Designing a minibinder against a DUF5615 protein

The binder covers a surface where an exposed β-strand runs beside a short helical stretch, mixing hydrophobic and charged side chains. This surface belongs to a DUF5615 domain-containing protein from Candidatus Pacearchaeota. All structures and effects on binding here are computational judgments from modelled interfaces, and none is measured.

Target sequence: MKFIADENIAVSVVRFLKERGHDVKDVKEESLFGSSDKKIFGIAQKENRIVLTHDKDFLGIVKNNQSDFEGIILIRCKNQSPKNAINSLEKIFEHKIIQKIKNSIFILSEDEVTIIKK

Starting binder: SFIYAGISEDEMEQALRNYLTQYREAEVLKIRARELPGNRVRLYLELARSDGKEAIVDAIVNLVDGKVEIETIVLREN

Here is the predicted structure of the unmutated complex.
Amino acid sequence: MKFIADENIAVSVVRFLKERGHDVKDVKEESLFGSSDKKIFGIAQKENRIVLTHDKDFLGIVKNNQSDFEGIILIRCKNQSPKNAINSLEKIFEHKIIQKIKNSIFILSEDEVTIIKK
Amino acid sequence: SFIYAGISEDEMEQALRNYLTQYREAEVLKIRARELPGNRVRLYLELARSDGKEAIVDAIVNLVDGKVEIETIVLREN
């Protein structure tokens, strides 16, 4: 899968994705550091990338934007450690539901997945 | 049986299980439905697969043009 990782996504999480064969654009590495959420979402739409973020403000951007998008994964664990983010991603990637992420927001927590469809 | 806008509770439940493909063949242990404004229904399901996997599903569906359109799913698995 193709991702764009927001600047708040730990380097170890980005490495986890890359080691599993995913195409990850890291905002920290792409001279995009400090970019607005709207700019990151625009790049994601243009390049057909799933947005990976801890920032709930992306929910508002989708609500106010009617264009198609590849998807958003919002990681919202009580403990926001990189280990917990990796665990949540491992669980969802093993779940067949990940194949339905286009035009959707998946909110990942320790014990549940919330899916919001456009 | 709950019916809203000509669509049965069973049709709504089946749409959710079809979307959650792993639970398509699951036993429905519990179902509750509640009407919401705007041609929507909130569904609560308890599902059990034959392999022992269980899920709680709390969902909102839109009933548009005789079709069930999924708006939100909260999925918790054991």

The binder has 78 residues, and every residue named below with a higher number is the target's. Its fourth strand pairs with target residues V113 to K117, while its first helix and the following loop lie against H95 to K100. Each mutant is compared with the parent sequence, meaning the best design so far.

Q: What does T72→E + L75→Y do? Both lie in the pairing strand, where T72 grazes T114, I115 and I116, and L75 rests against H95 and makes a backbone hydrogen bond to V113.

A: It is expected to reduce affinity. The binder docks differently, and neither new residue keeps a stable contact. Either edit could be disturbing the strand pairing.

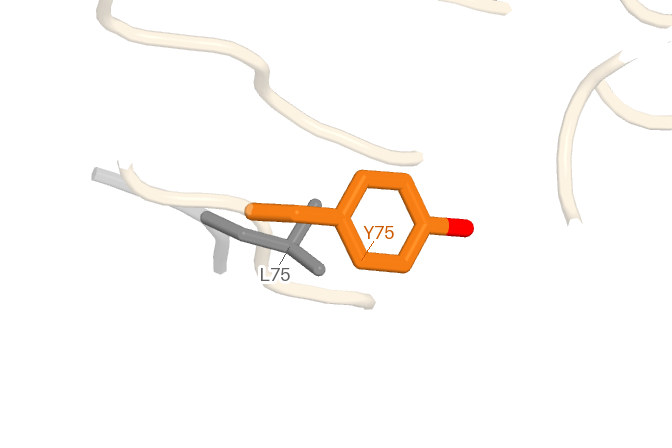
L75→Y with the old binder overlaid on the new pose; close-ups show old side chains in gray, new ones in orange and any nearby target residues in blue. Here and below, any dashes link polar atoms that lie close in one sampled model; the text goes by what most predictions agree on, which may be fewer bonds.

Q: How about E71→Q + V74→T, where the E71 backbone pairs with K117 and V74 leans on E112 and T114?

A: Predicted affinity is essentially unchanged, so the edits are not kept. Q71 preserves the backbone bond. T74, shaped like valine, keeps both neighbors and adds a hydrogen bond to T114, while I73 settles against I115.

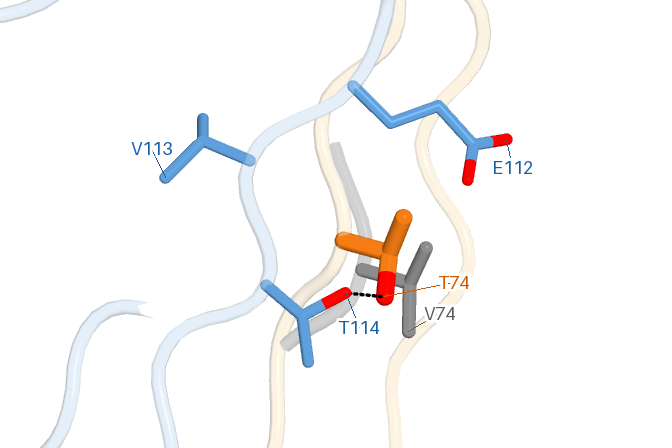
V74→T beside target E112, V113 and T114.

Q: What happens with T72→E + V74→T + R76→K? T72 and V74 face the T114 region, and R76 forms a salt bridge with E112.

A: The calculation strongly disfavors it and finds no reliable binding mode. T72→E, shared with the first mutant, is a suspect, since glutamate suits a strand less well than threonine, but it is never tested alone.

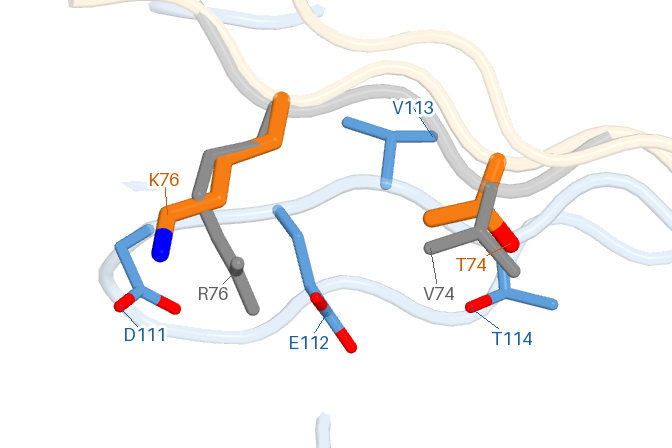
V74→T and R76→K overlaid on the parent's pose, near target D111 to T114.

Q: What of Y19→R + L20→H + E71→I? Helix residue Y19 nestles among I97, K100, I115 and K117, L20 brushes I97, and E71 pairs with K117.

A: Affinity is expected to fall sharply, and the complex cannot be placed with confidence. Arginine may be a poor substitute for a ring that sits between isoleucines and positively charged lysines.

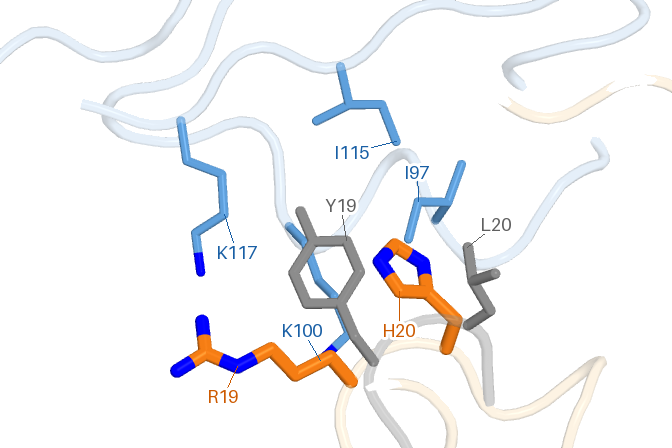
Y19→R and L20→H overlaid on the parent's pose, near target I97, K100, I115 and K117.

Q: How does Q22→K + E71→P + L75→T fare? Loop residue Q22 hydrogen-bonds to H95 and touches K96, while E71 and L75 pair with K117 and V113.

A: It is heavily disfavored by the calculation, with no dependable pose. Proline lacks the amide hydrogen used in strand pairing, and K22 could repel K96, so there are several plausible causes.

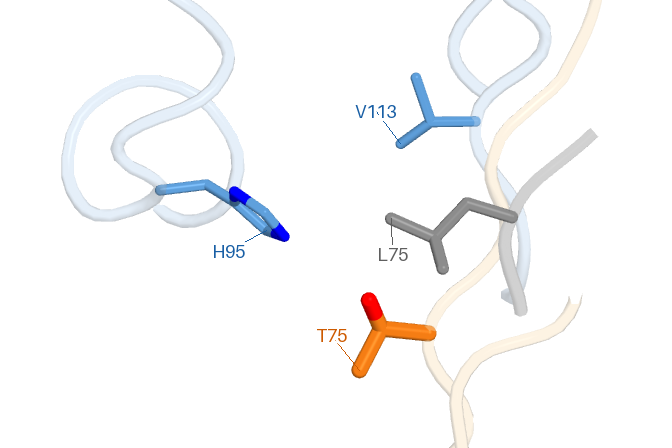
L75→T overlaid on the parent's pose, near target H95 and V113.

Q: And Q22→E + A48→V + T72→S? Q22 meets H95 and K96, A48 in the second strand has no lasting target contact, and T72 only skims the target strand.

A: The calculation is indifferent, and the parent sequence stays. E22 touches K96 but gives up H95, V48 stays clear, and S72 grazes I115. The hydrogen bond from position 22 appears dispensable.

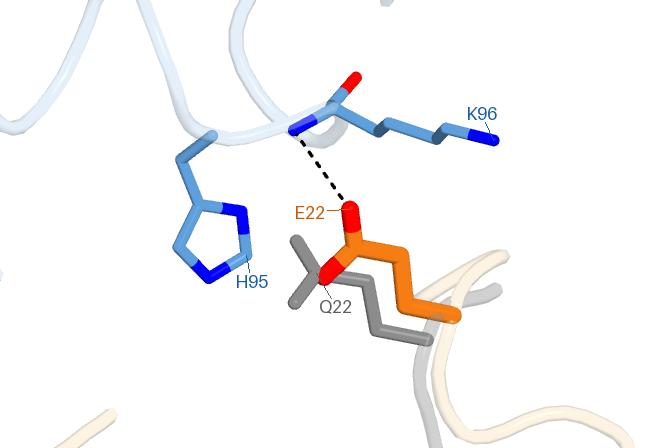
Q22→E beside target H95 and K96.

Q: What follows from L75→I + R76→G, given that L75 meets H95 and V113 and R76 bridges to E112?

A: Reduced affinity is expected. The binder shifts, and both positions lose hold of the target. Glycine removes the salt bridge and probably loosens the end of the strand.

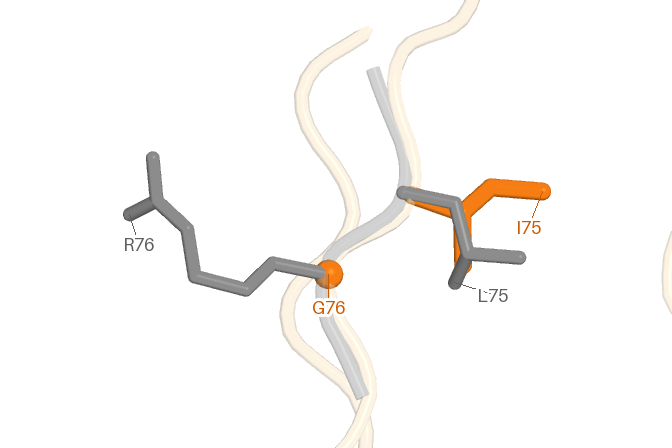
L75→I and R76→G, with the old binder overlaid on the new pose.

Q: What does E71→G + I73→E do to the residues whose backbones bond to K117 and I115?

A: The calculation disfavors it. Both bonds vanish as the binder adopts another pose. Although these are backbone contacts, side chains likely matter, because flexible glycine and charged glutamate could undermine the strand that presents them.

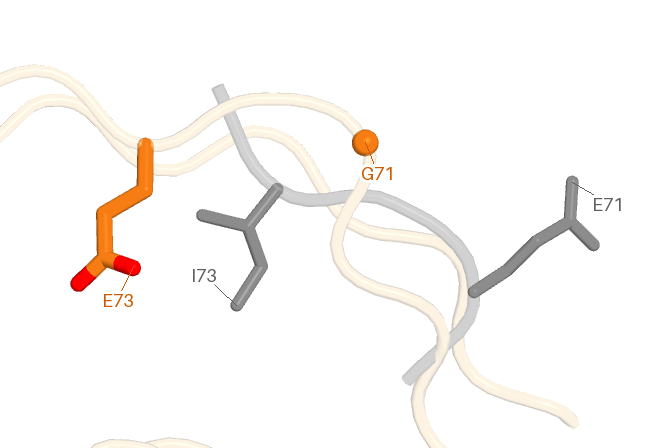
E71→G and I73→E, with the old binder overlaid on the new pose.

Q: What about I73→P + V74→A + E77→R? I73 pairs with I115, V74 lies against E112 and T114, and E77 hydrogen-bonds to H95.

A: This mutant is expected to reduce affinity. The pose changes, and none of the edited residues stays engaged. A proline in mid-strand is the likeliest cause, though the other edits may contribute.

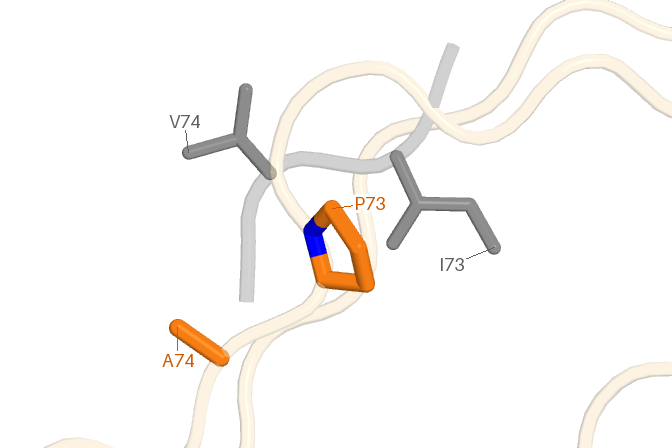
I73→P and V74→A, with the old binder overlaid on the new pose.

Q: How does Q22→V + E71→Q + V74→T compare? The old residues meet H95 and K96, K117, and E112 and T114, respectively.

A: It is expected to enhance affinity and becomes the parent sequence. V22 rests on H95, Q71 still pairs with K117, and T74 hydrogen-bonds to T114. I73 and L75 close onto I115 and V113, although Y19 loses I97. The two strand edits were neutral together, so Q22→V makes the difference in this background, perhaps by offering the histidine ring a compact nonpolar surface.

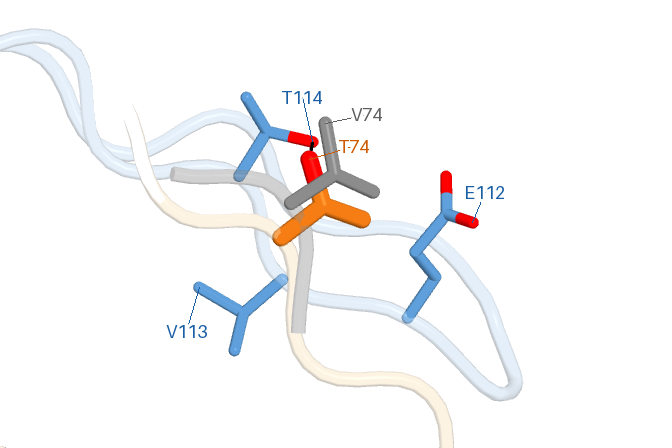
V74→T beside target E112, V113 and T114.

Q: What comes of F2→Q + T21→E, both in loops? F2 has no regular target contact, and T21 lightly touches H95 and K96.

A: The calculation favors it, and both edits are carried forward. E21 forms a salt bridge with K100, while Q2 stays off the interface. The new charge pair is the likely explanation, though it is not tested separately.

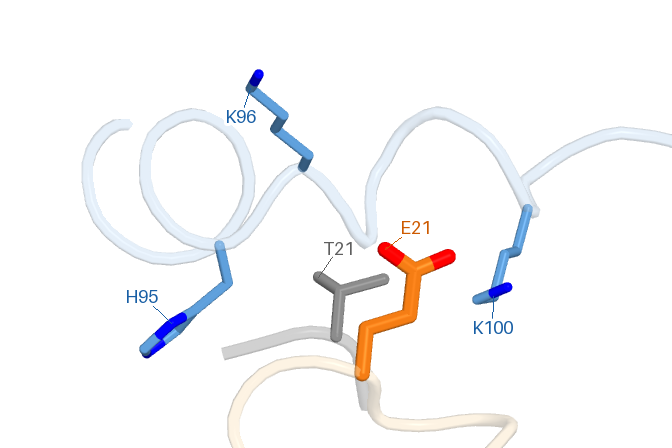
T21→E beside target H95, K96 and K100.

Q: What does Y19→K + L20→M + Q71→Y do? Y19 now contacts K100, I115 and K117, with a backbone hydrogen bond to K100; L20 skims I97, and Q71 pairs with K117.

A: A large drop in affinity is expected, and no convincing complex emerges. As with arginine, a positive charge at 19 plausibly conflicts with the target's lysines.

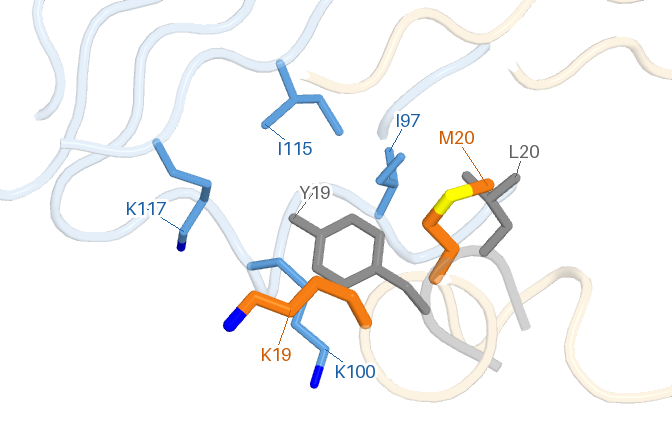
Y19→K and L20→M near target I97, K100, I115 and K117.

Q: And A15→V + R17→L + R76→K? The two helix residues do not engage the target, while R76 lies against D111 and E112.

A: Predicted affinity holds level, and the edits are dropped. V15 and L17 stay clear, K76 keeps both acidic neighbors, and E21 gains packing with K100. Either positive side chain seems acceptable at 76.

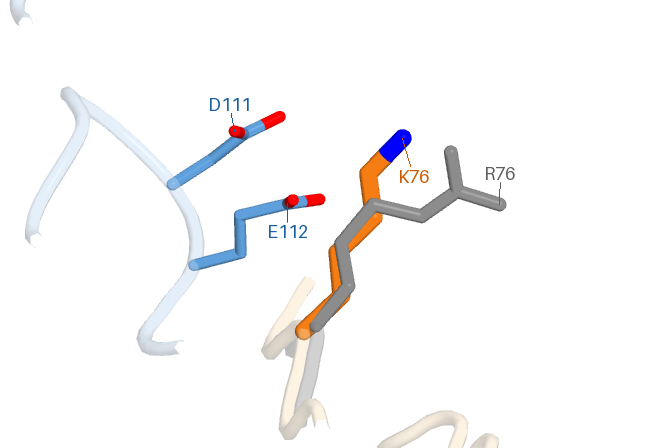
R76→K beside target D111 and E112.

Q: What happens with Y19→H + I73→L, where Y19 spans K100, I115 and K117, and I73 both pairs with and leans on I115?

A: The calculation strongly disfavors it. H19 reaches only K100, and L73 keeps only the backbone bond. The E21 salt bridge and the packing of T74 against T114 also go. A smaller, more polar ring and a differently branched side chain may together leave I115 poorly covered.

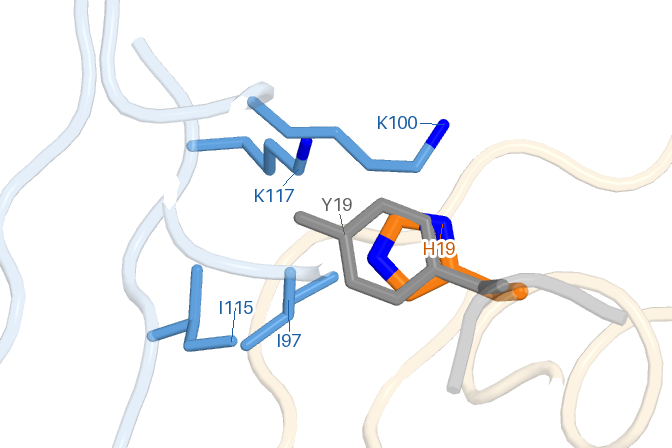
Y19→H near target I97, K100, I115 and K117.

Q: How does Y19→W + Q71→F + E77→Y fare? Y19 contacts K100, I115 and K117, Q71 pairs with K117, and E77 hydrogen-bonds to H95 and the D111 backbone.

A: It is expected to reduce affinity. W19 and F71 keep the old contacts, and L75 gains I97. Y77 spreads over K91, H95 and D111 to V113, but lacks the hydrogen bond to H95. That loss may matter, though the contacts offer no clear explanation.

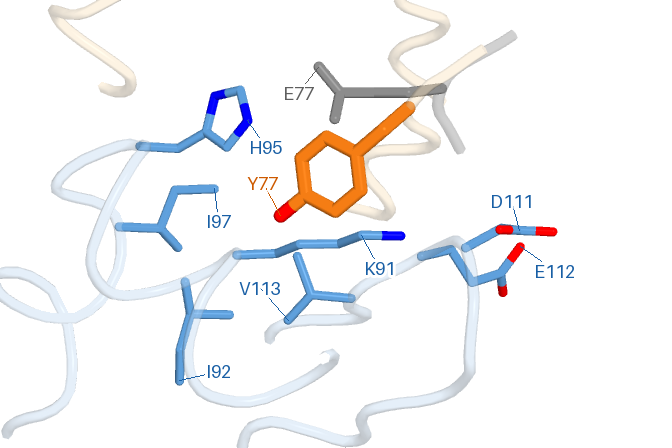
E77→Y among target residues including K91, H95, D111, E112 and V113.

Q: What of E13→A + Y19→F + L75→Y? Helix residue E13 is off the interface, Y19 sits among K100, I115 and K117, and L75 pairs with V113.

A: This mutant is favored by the calculation and becomes the parent sequence. F19 loses the backbone bond to K100 but adds I97 to its neighbors, possibly because a ring without a hydroxyl suits the isoleucines. Y75 pairs with and rests on V113, E21 lies closer against K100, and A13 stays clear. No edit can claim sole credit, but tyrosine at 75, also present in the first mutant, is tolerated here.

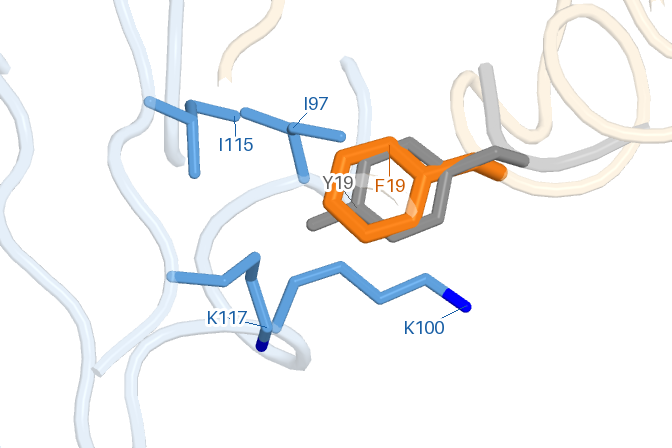
Y19→F among target I97, K100, I115 and K117.

Q: What does I7→V + A48→V do, when neither the loop residue nor the strand residue engages the target?

A: No real change in affinity is expected, and the parent sequence stands. Both valines remain outside the interface.

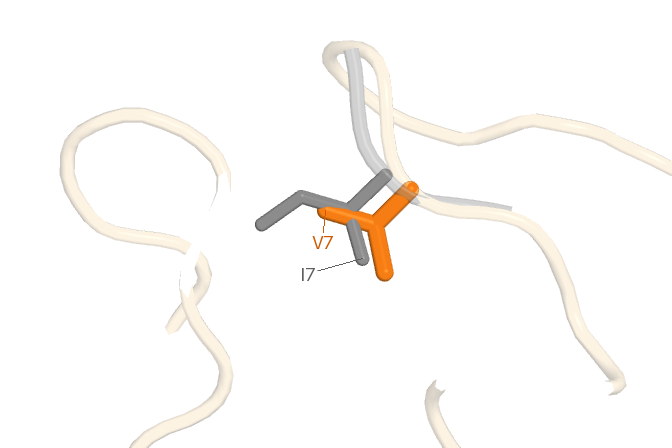
I7→V, with no target residue near enough to draw.

Q: How about F19→I + E21→K + R49→Q? F19 contacts I97, K100, I115 and K117, E21 bridges to K100, and second-strand R49 grazes H95.

A: It is expected to reduce affinity greatly. All the edited positions disengage, and Y75, R76 and E77 lose contacts with V113, D111 and H95. Isoleucine probably cannot cover what the ring did, and K21 may repel K100.

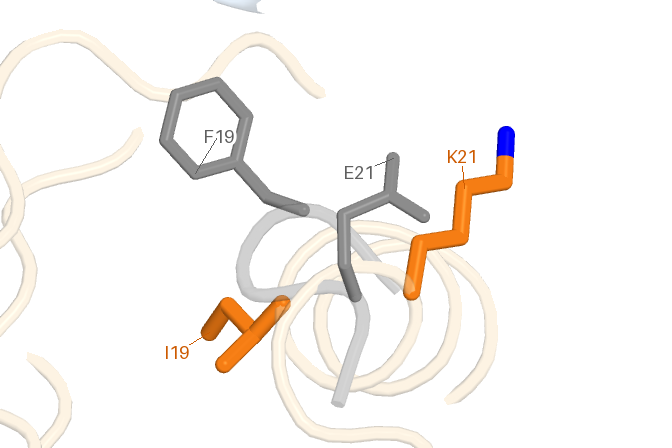
F19→I and E21→K, with the old binder overlaid on the new pose.

The best design overall carries F2→Q + E13→A + Y19→F + T21→E + Q22→V + E71→Q + V74→T + L75→Y. The calculation favors it by a wide margin over the starting binder and models its interface with confidence.

Final binder: SQIYAGISEDEMAQALRNFLEVYREAEVLKIRARELPGNRVRLYLELARSDGKEAIVDAIVNLVDGKVEIQTITYREN

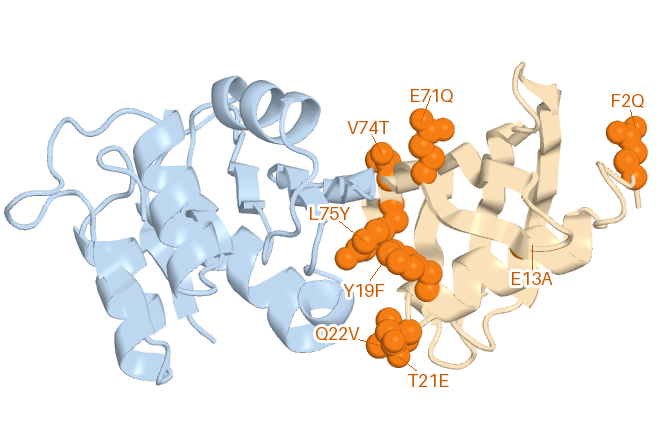
The final complex, with the target in pale blue, the binder in pale orange and side chains that differ from the start as orange spheres.

The predictions favor a binder that extends the target's sheet, with the backbones of positions 71, 73 and 75 bonded to K117, I115 and V113. Along that strand they favor isoleucine at 73 against I115, threonine or valine at 74 by T114, tyrosine or leucine at 75, a positive residue at 76 beside D111 and E112, and glutamate at 77 for H95. Beside the strand, they favor phenylalanine or tyrosine at 19 among I97, K100, I115 and K117, glutamate at 21 for K100, and valine at 22 against H95.

With the caution that the edits came in combinations, the predictions argue against proline or glycine in the pairing strand, glutamate at 72 or 73, positive charges at 19, 21 or 22, and smaller replacements for the ring at 19.